The site on this target poses a mixed chemical problem: a greasy surface, built largely from leucine, valine, phenylalanine and methionine side chains, lies beside acidic residues and a few histidines and serines. A binder has to cover the oily part while placing its polar and charged groups where they find partners. The target is a STAS/SEC14 domain-containing protein from Hymenobacter, and the binder is a nanobody, a single antibody domain that reaches its target mostly through three loops, CDR1 to CDR3. Structures and binding outcomes alike are computed, not measured, and any of them may be mistaken.

Target sequence: MPASFPTSIAEFVEFHYRPEQGVLTGRWLRPVSARELQQSYEALAAARPTRYWLLDLRRRGPASEDDTHWVLTEFVPGLAATLGGRVYLAFLVAAGHLSPEEQATGSPMVLDETAHVRLFTEETTALAWLNGRQHHDSA

Starting nanobody sequence: QVQLVESGGGLVQPGRSLRLSCAASGYRVRYRDKAWYRQAPGKQRELVASIDVFRDAEYADSVKGRFTISRDNGKNTVYLQMNSLKPEDTAVYYCNVGDGEYWGQGTQVTVSS

A model of the two together, with the target as the first chain:
């Protein structure tokens, strides 16, 4: 774990960085409060600057509409602006949340100039999507 | 600015299926929780199903196992797949955002022989 990722935050969200792929992974370990959710995103962004994120929501518990709105309309666009490019974010959600057709490619959630966000039920599929985005960008 | 437009209602025989759609427009509703309600003649409007942006869904007991709510976040559209329809499902079905804040005009579903 990098020295900049706070031990208190690590109690409820795991941080991993895959340098070969340039993918930041965050995994919530338990349900979190609104404050803990915001702290998670801020700490992950500070730990490693990258536009390619995998976030495992399967243990995070529910988030309010206000928190979800903050993530998608304020945090993610802010990250894109800070890093100078589009953010690619894969959310890992519980099995059964996607149809069989969607499981192969994920399900688009946000598709605009600041971010492409997709839902996945399998981590290997999410990583394949993120790797494909990096391949396309780094030509 | 917010518009919710339902479609897909109709007259069907018991045991058949229908798929309702609600096309939502407006930035304020794009990532909000979306729901289907229904109102049968002589009854109060009741929640049928709701779904958040991450696809976590809730269902009324009377429809669980027969109805499936889904959403396409890219198209800002929510769907209700209604299988094994019963005469008791006859109602006007309404799309809703924000726990009553925004409503569509409704689409009639009639299940009869």
């Amino acid at each position: 774990m990098p020295a900049s990722f706070p031990t208190s935050i690590a109690e409820f969200v795991e941080f991993h960085y895959r340098p070969e792929q340039g993918v930041l992974t965050g995994r919530w370990l338990r349900p979190v409060s609104a404050r803990e959710l915001q702290q998670s995103y801020e700490a992950l962004a500070a730990a490693r600057p990258t536009r390619y994120w995998l976030l495992d929501l399967r243990r995070r518990g529910p988030a309010s509409e206000d928190d979800t709105h903050w993530v998608l309309t304020e945090f993610v666009p802010g990250l894109a602006a800070t890093l100078g490019g589009r953010v690619y974010l894969a959310f890992l959600v519980a099995a059964g949340h996607l149809s069989p057709e969607e499981q192969a490619t994920g399900s688009p959630m946000v598709l605009d100039e600041t971010a492409h966000v997709r839902l996945f039920t399998e981590e290997t599929t999410a990583l394949a999507w993120l790797n494909g985005r990096q391949h396309h960008d780094s030509a | 600015q917010v518009q919710l437009v339902e479609s897909g209602g109709g007259l069907v025989q018991p045991g058949r299926s229908l798929r309702l759609s609600c096309a939502a427009s407006g930035y304020r509703v794009r990532y909000r929780d979306k729901a289907w309600y229904r109102q049968a003649p002589g009854k109060q409007r009741e929640l049928v199903a709701s779904i958040d942006v991450f696809r976590d869904a809730e269902y009324a007991d009377s429809v669980k196992g027969r109805f499936t709510i889904s959403r396409d976040n890219g198209k800002n559209t929510v769907y209700l797949q209604m299988n094994s329809l019963k005469p008791e499902d006859t109602a006007v079905y309404y799309c809703n955002v924000g726990d009553g804040e925004y409503w569509g005009q409704g689409t009639q579903v009639t299940v009869s022989s």

Residues are numbered sequentially along each chain, not by an antibody scheme. In the starting model, CDR1 meets the target through Y31, which lies against target L72, T73 and V110, and through R32 and D33, both beside target E65. R32 forms a salt bridge with that glutamate; D33 brings a like charge close to it but also makes a backbone hydrogen bond. In CDR2, V53 touches target M109, F54 sits among target L57, T68, F91 and M109, R55 reaches target H97, E102 and S107, and D56 hydrogen-bonds to target H97.

The first variant, F54R + R55T, changes two neighbors in CDR2 and is expected to be a weaker binder than the starting design. F54 fills a mostly greasy pocket, while R55 pairs with target E102 and hydrogen-bonds to target S107 and the backbone of H97. The variant's pose is too uncertain to say what replaces these contacts. A likely reason for the drop is that a charged arginine suits the oily surroundings of position 54 poorly, though the two swaps cannot be separated. The starting design remains the current lead.

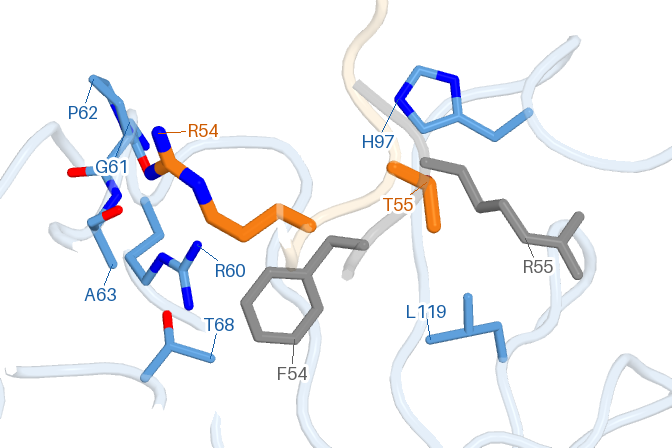
Close-up of F54R + R55T, laid onto the earlier design's pose, with old side chains in gray, new ones in orange and target residues, including T68, H97 and L119, in blue. Only one of the repeated predictions is pictured each time, with dashes for its possible hydrogen bonds; the discussion ignores those that don't recur across predictions.

F54L, a single swap at the same CDR2 position, is predicted to be deleterious. Leucine is still greasy, but it is smaller than phenylalanine and not aromatic, so it probably fills the space between target L57, T68, F91 and M109 less well. The model gives no dependable placement for L54, so this remains an inference. The current lead does not change.

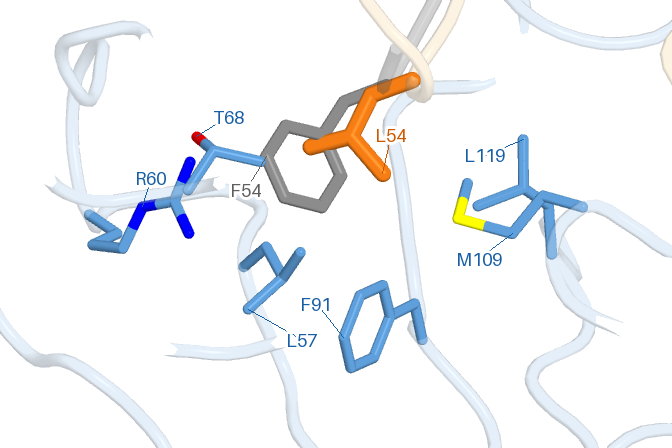
Close-up of F54L, with target L57, T68, F91 and M109 among the residues drawn.

V53A + R55L trims one CDR2 side chain and replaces a charged one with a greasy one; it is expected to be a far stronger binder. A53 keeps only slight contact with target M109 and L119. L55 gives up arginine's salt bridge and hydrogen bonds and instead lies against target G96, L98 and L119. Elsewhere, Y31 gains a hydrogen bond to target H69 and contact with M109, R30 also reaches M109, and D56 loses its bond to H97. Leucine plausibly suits the greasy neighbors of position 55 better than arginine does, but the pair was modelled together and neither swap can claim the gain. Both are carried forward in the new current lead.

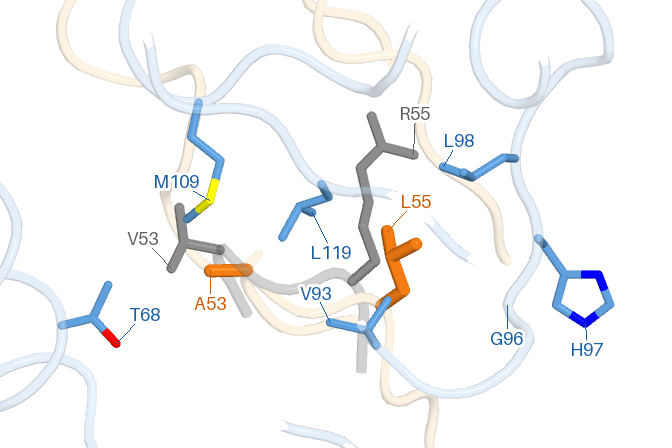
Close-up of V53A + R55L, with target G96, L98, M109 and L119 among the residues drawn.

D33S, in CDR1, is predicted to be neutral. The aspartate places its negative charge near target E65 while its backbone hydrogen-bonds to that residue. Serine keeps the backbone bond, adds one from its side chain and removes the like charge. That looks favorable on paper, yet no clear change in binding is predicted, so the contacts alone do not settle the matter. The current lead keeps D33.

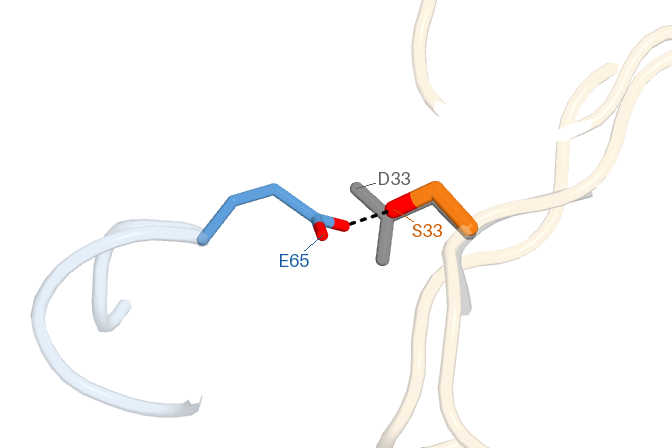
Close-up of D33S beside target E65.

R30Q + D99S pairs a CDR1 swap with one in CDR3, and the result is expected to be a weaker binder. R30 rests against target P108 and M109; Q30 instead hydrogen-bonds to the backbone of M109 through its side chain. D99 has no steady partner, and S99 makes only light contact with target E65. Meanwhile Y31 loses both its hydrogen bond to target H69 and its contact with M109, and N73 loses a backbone bond to target E102, although R71 gains a salt bridge with E102 and a hydrogen bond to S107. The losses around Y31 may outweigh the gains, but the drop cannot be assigned to either swap. The current lead stands.

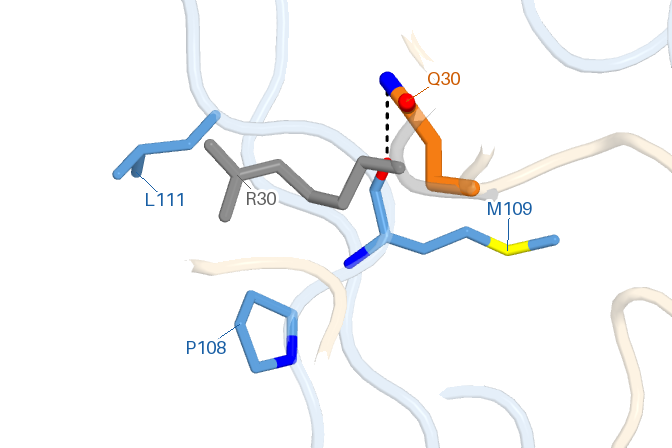
Close-up of R30Q, from the variant R30Q + D99S, with target P108, M109 and L111 drawn.

R28D reverses a charge in CDR1 and is predicted to be deleterious. Neither the arginine nor the aspartate has a steady target contact in these models. The differences appear nearby: R30 and Y31 both lose contact with target M109, and Y31 loses its bond to H69, while R71 gains one to S107. A negative charge may simply be less welcome near a surface with several acids. The current lead keeps R28.

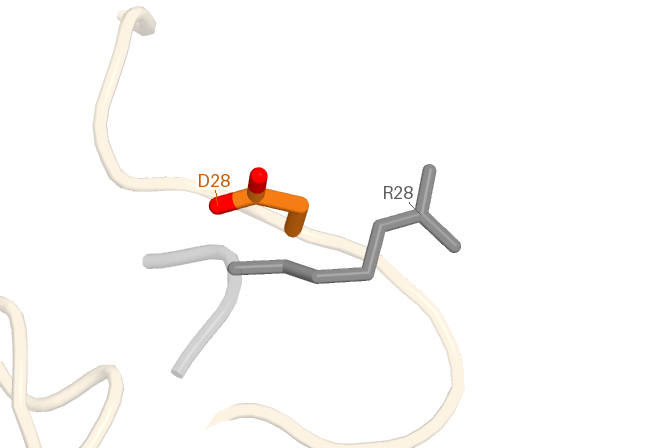
Close-up of R28D, where no target residue is close enough to be drawn.

Y31N + D33T + L55M alters two CDR1 positions and one in CDR2, and is predicted to be neutral overall. N31 loses the hydrogen bond to target H69 but still touches L72 and M109, and its side chain bonds to the backbone of M109. T33 keeps the backbone bond to target E65 and adds a side-chain one. M55 trades target G96 for V93 and H97 while staying on L98 and L119; F54, in turn, loses V93 and L119. Gains and losses plausibly offset each other, so this says the set is tolerated, not that each swap is harmless. The current lead is unchanged.

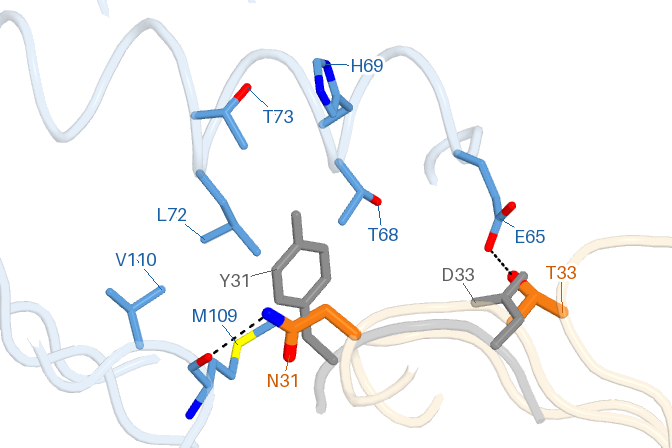
Close-up of Y31N and D33T, from the variant Y31N + D33T + L55M, with target E65, H69, L72 and M109 among the residues drawn.

R30K + A53G + L55I touches CDR1 once and CDR2 twice, and is expected to be a far weaker binder. In the current lead, R30 lies on target P108 and M109, A53 grazes M109 and L119, and L55 covers G96, L98 and L119. The new arrangement is not modelled reliably enough to name replacement contacts. Glycine offers no side chain and loosens the loop, which may contribute, but the three swaps cannot be untangled. The current lead stays in place.

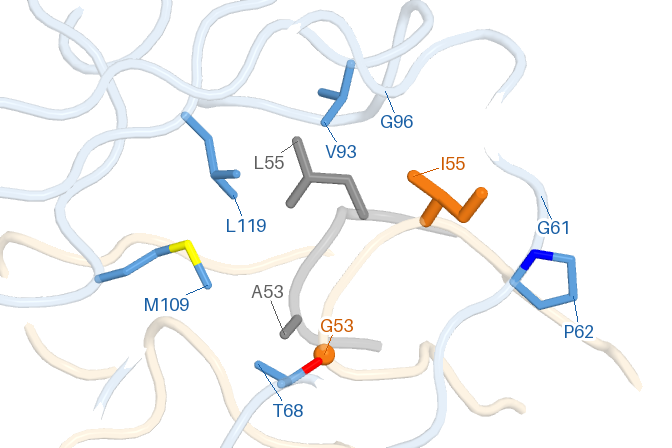
Close-up of A53G and L55I, from the variant R30K + A53G + L55I, laid onto the earlier design's pose, with target V93, G96, M109 and L119 among the residues drawn.

D33P + Y59W combines a CDR1 swap with one in CDR2, and is predicted to be strongly deleterious. D33 sits beside target E65, whereas Y59 has no steady contact with the target. Proline stiffens the chain and has no polar side chain to offer E65, a plausible source of trouble; the larger tryptophan may matter too. With no trustworthy pose for the variant, the cause stays open, and the current lead is kept.

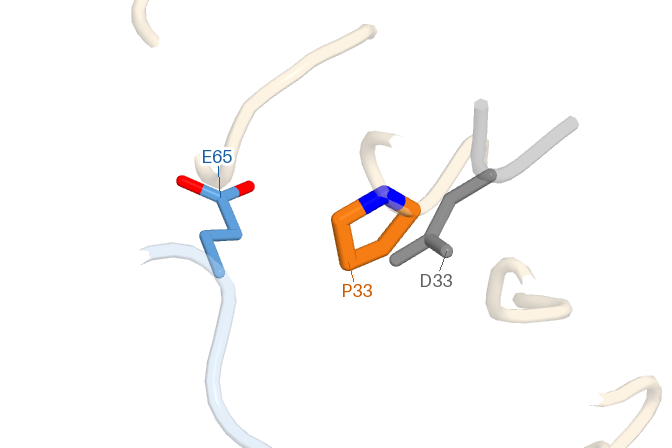
Close-up of D33P, from the variant D33P + Y59W, beside target E65.

L55V, a single CDR2 swap, is expected to be a weaker binder. L55 covers target G96, L98 and L119; the shorter valine keeps only L98, while its backbone gains a hydrogen bond to H97. I51 and A57 move into contact with H97, and Y31 loses M109. The likeliest reason is size: valine is greasy enough but covers less of the surface. The current lead retains L55.

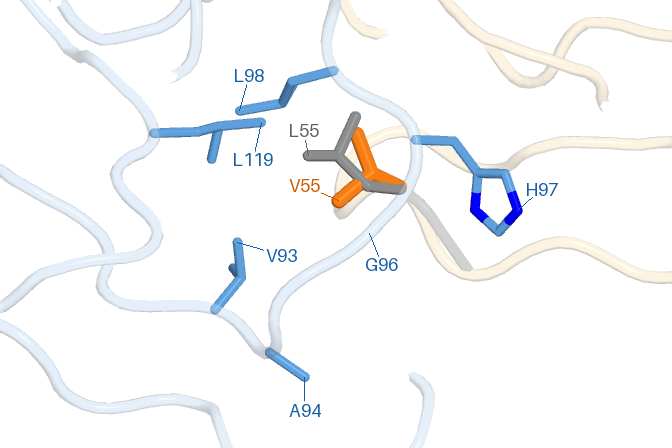
Close-up of L55V, with target G96, H97, L98 and L119 among the residues drawn.

D33R + F54I + G98K spreads its swaps over CDR1, CDR2 and CDR3, and is predicted to be deleterious. R33 still touches target E65 and keeps the backbone bond, but no salt bridge forms. I54 holds on to target L57, M109 and L119 and loses T68, F91 and V93. K98 finds no steady partner where G98 had slight contact with E65. The whole pose shifts: R32 gains a salt bridge with target D66, while Y31 loses H69 and M109 and gains T73 and V110. Isoleucine's smaller, non-aromatic side chain may explain part of the loss, but the shift blurs any single cause. The current lead remains.

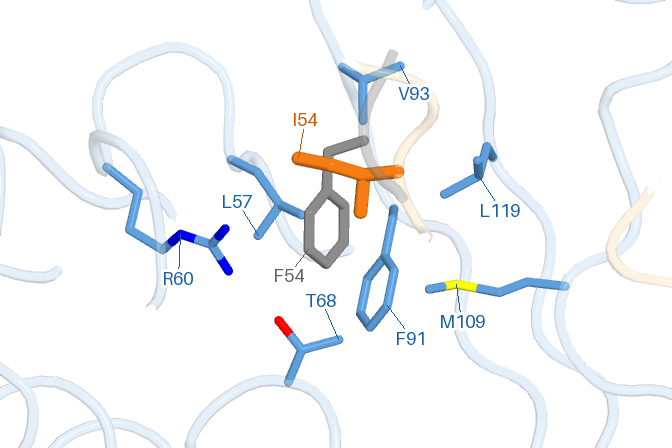
Close-up of F54I, from the variant D33R + F54I + G98K, with target L57, T68, F91 and V93 among the residues drawn.

R30Q + D33S + D99S, two swaps in CDR1 and one in CDR3, is expected to be a stronger binder. Q30 covers the same target P108 and M109 as R30 did. S33 loses the backbone bond to target E65 but makes a side-chain one, and the binder's S99 lightly meets E65 as well. D72 gains a hydrogen bond to the target's own S99, while N73 loses one to S107. Removing two negative charges from the side facing E65 may ease repulsion. Still, D33S alone is predicted neutral and R30Q + D99S without it deleterious, so the benefit seems to belong to the combination. All three swaps enter the new current lead.

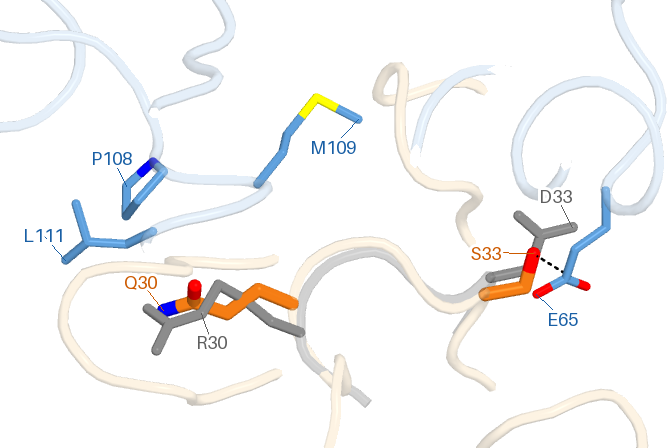
Close-up of R30Q and D33S, from the variant R30Q + D33S + D99S, with target E65, P108 and M109 among the residues drawn.

Q30R + Y31I, two adjacent CDR1 swaps, is predicted to be deleterious. R30 and Q30 touch the same target residues, P108 and M109. At position 31 the change is larger: tyrosine bonds to target H69 and lies on L72, M109 and V110, whereas isoleucine keeps only L72. Isoleucine has neither the aromatic ring nor the polar group of tyrosine, a reasonable explanation, though Q30R may also contribute. The current lead keeps Q30 and Y31.

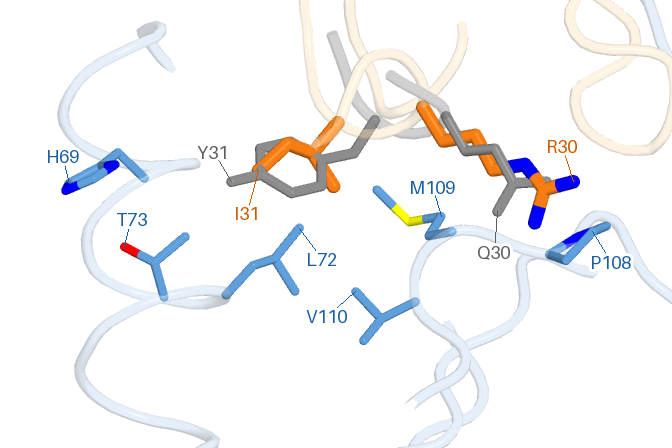
Close-up of Q30R + Y31I, with target H69, L72, P108 and M109 among the residues drawn.

R28K, in CDR1, is expected to be a weaker binder. R28 now rests against target T73, and K28 has no steady contact. Lysine carries the same positive charge, so charge alone does not account for the drop; the lost contact with T73 may. The current lead keeps R28.

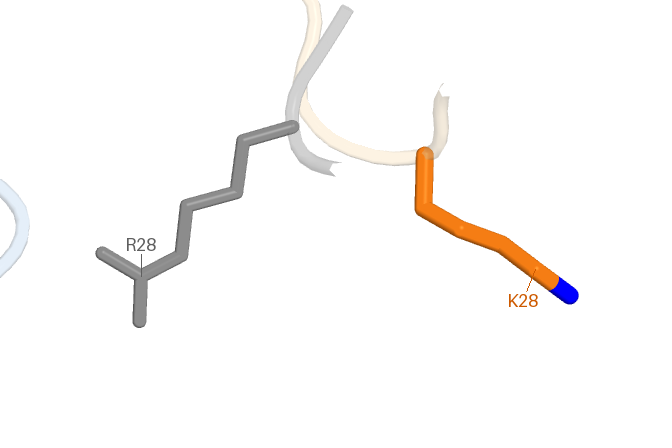
Close-up of R28K, with the old binder laid onto the new pose and no target residue close enough to be drawn.

Y31H + F54V + S99F changes one residue in each CDR, and is predicted to be strongly deleterious. Y31 bonds to target H69, F54 fills the pocket formed by L57, T68, F91, V93, M109 and L119, and S99 lightly meets E65. What the new side chains do is unclear, as the modelled pose is unreliable. Valine is much smaller than phenylalanine and probably leaves that pocket underfilled, but the other two swaps may share the blame. The current lead does not move.

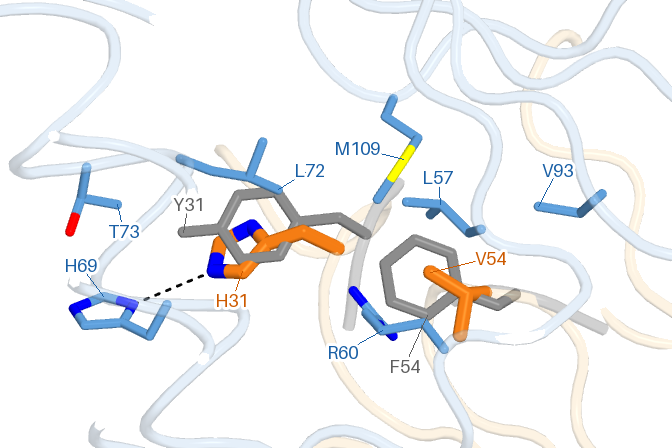
Close-up of Y31H and F54V, from the variant Y31H + F54V + S99F, with target L57, H69, L72 and M109 among the residues drawn.

R28T + F54S + L55M takes one swap from CDR1 and two from CDR2, and is expected to be a far weaker binder. It removes the arginine near target T73, the phenylalanine in the greasy pocket and the leucine over G96, L98 and L119. No dependable new contacts can be described. Serine is small and polar, a poor match for the oily surroundings of position 54, and that may weigh heavily; the variant does not isolate it. The current lead is retained.

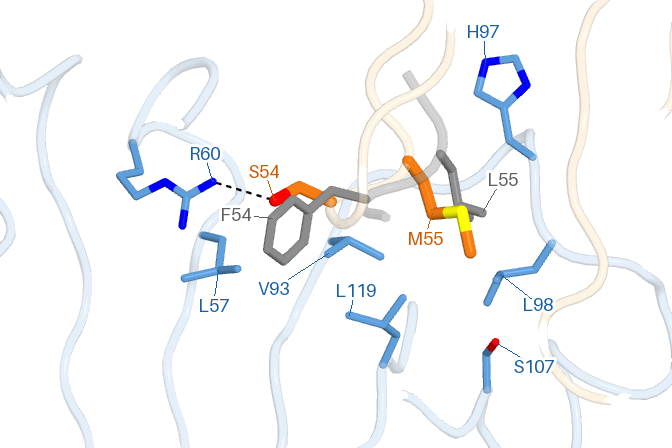
Close-up of F54S and L55M, from the variant R28T + F54S + L55M, with target L57, V93, L98 and L119 among the residues drawn.

A57T, a single swap in CDR2, is predicted to be beneficial. Neither alanine nor threonine has a steady contact with the target, so the interface does not explain the gain. T57 joins the current lead.

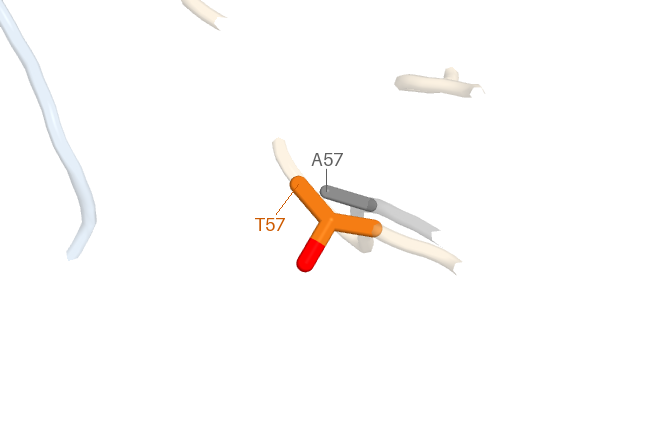
Close-up of A57T, where no target residue is close enough to be drawn.

R32K + L55F pairs a CDR1 swap with one in CDR2, and is expected to be a far weaker binder. R32 forms a salt bridge with target E65, but K32 only grazes it. F55 still lies on target L98 and L119 and adds S107, but loses G96. The hydrogen bond to S107 passes from R71 to N73. Phenylalanine's bulky ring may fit less well than leucine here, and the lost salt bridge may also count; the two effects cannot be told apart. The current lead keeps R32 and L55.

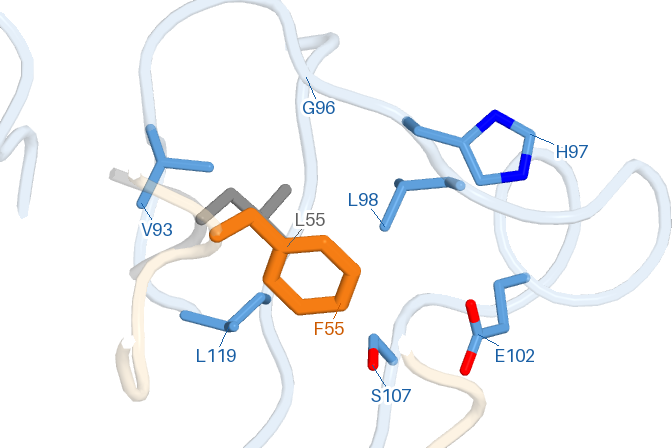
Close-up of L55F, from the variant R32K + L55F, with target G96, L98, S107 and L119 among the residues drawn.

The overall best design is therefore the lead that carries V53A, R55L, R30Q, D33S, D99S and A57T. It is expected to be a far stronger binder than the starting nanobody, and its modelled interface is confident, though real binding remains untested.

Final nanobody sequence: QVQLVESGGGLVQPGRSLRLSCAASGYRVQYRSKAWYRQAPGKQRELVASIDAFLDTEYADSVKGRFTISRDNGKNTVYLQMNSLKPEDTAVYYCNVGSGEYWGQGTQVTVSS

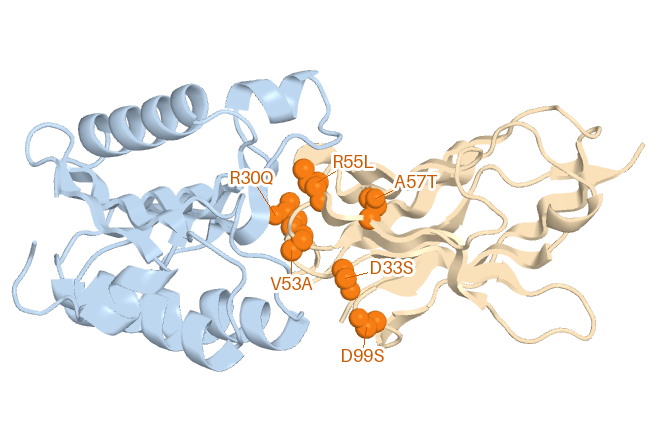
The whole final complex, with the target in pale blue, the binder in pale orange and the side chains that differ from the start as orange spheres.

What this target wants, as far as the predictions go, is a greasy center with well-placed polar contacts around it. Binder position 54 favors phenylalanine, which meets target L57, T68, F91, V93, M109 and L119. Leucine alone is predicted to be worse, and variants with isoleucine, valine, serine or arginine there also fall, though always alongside other swaps. Position 55 favors leucine against target G96, L98 and L119. Valine alone looks too short; methionine appears in one neutral set and one poor one, so its own effect is open, and isoleucine and phenylalanine appear only in poor combinations.

In CDR1, the predictions favor tyrosine at 31, where it can both bond to target H69 and cover L72, T73 and M109; asparagine is tolerated in one set. Arginine is favored at 28, where it pairs with target D112 in the final model, and both lysine and aspartate are predicted to be worse. Arginine at 32 pairs with target E65, and its replacement by lysine is seen only together with L55F. Position 33 accepts a small polar residue near E65, while proline and arginine occur only in weaker combinations. Glutamine at 30 and serine at 99 look useful together with serine at 33, not as a pair without it.

Alanine at 53 is supported only alongside L55, and threonine at 57 is favored for reasons the contacts do not show. The unchanged framework residues R71, D72, N73 and G74 also contribute, with hydrogen bonds to target S99, E102, S107 and P108. The things to avoid are shrinking or polarizing position 54, shortening position 55, and giving up the arginine at 28; beyond these, swaps that look harmless singly are best judged again in combination.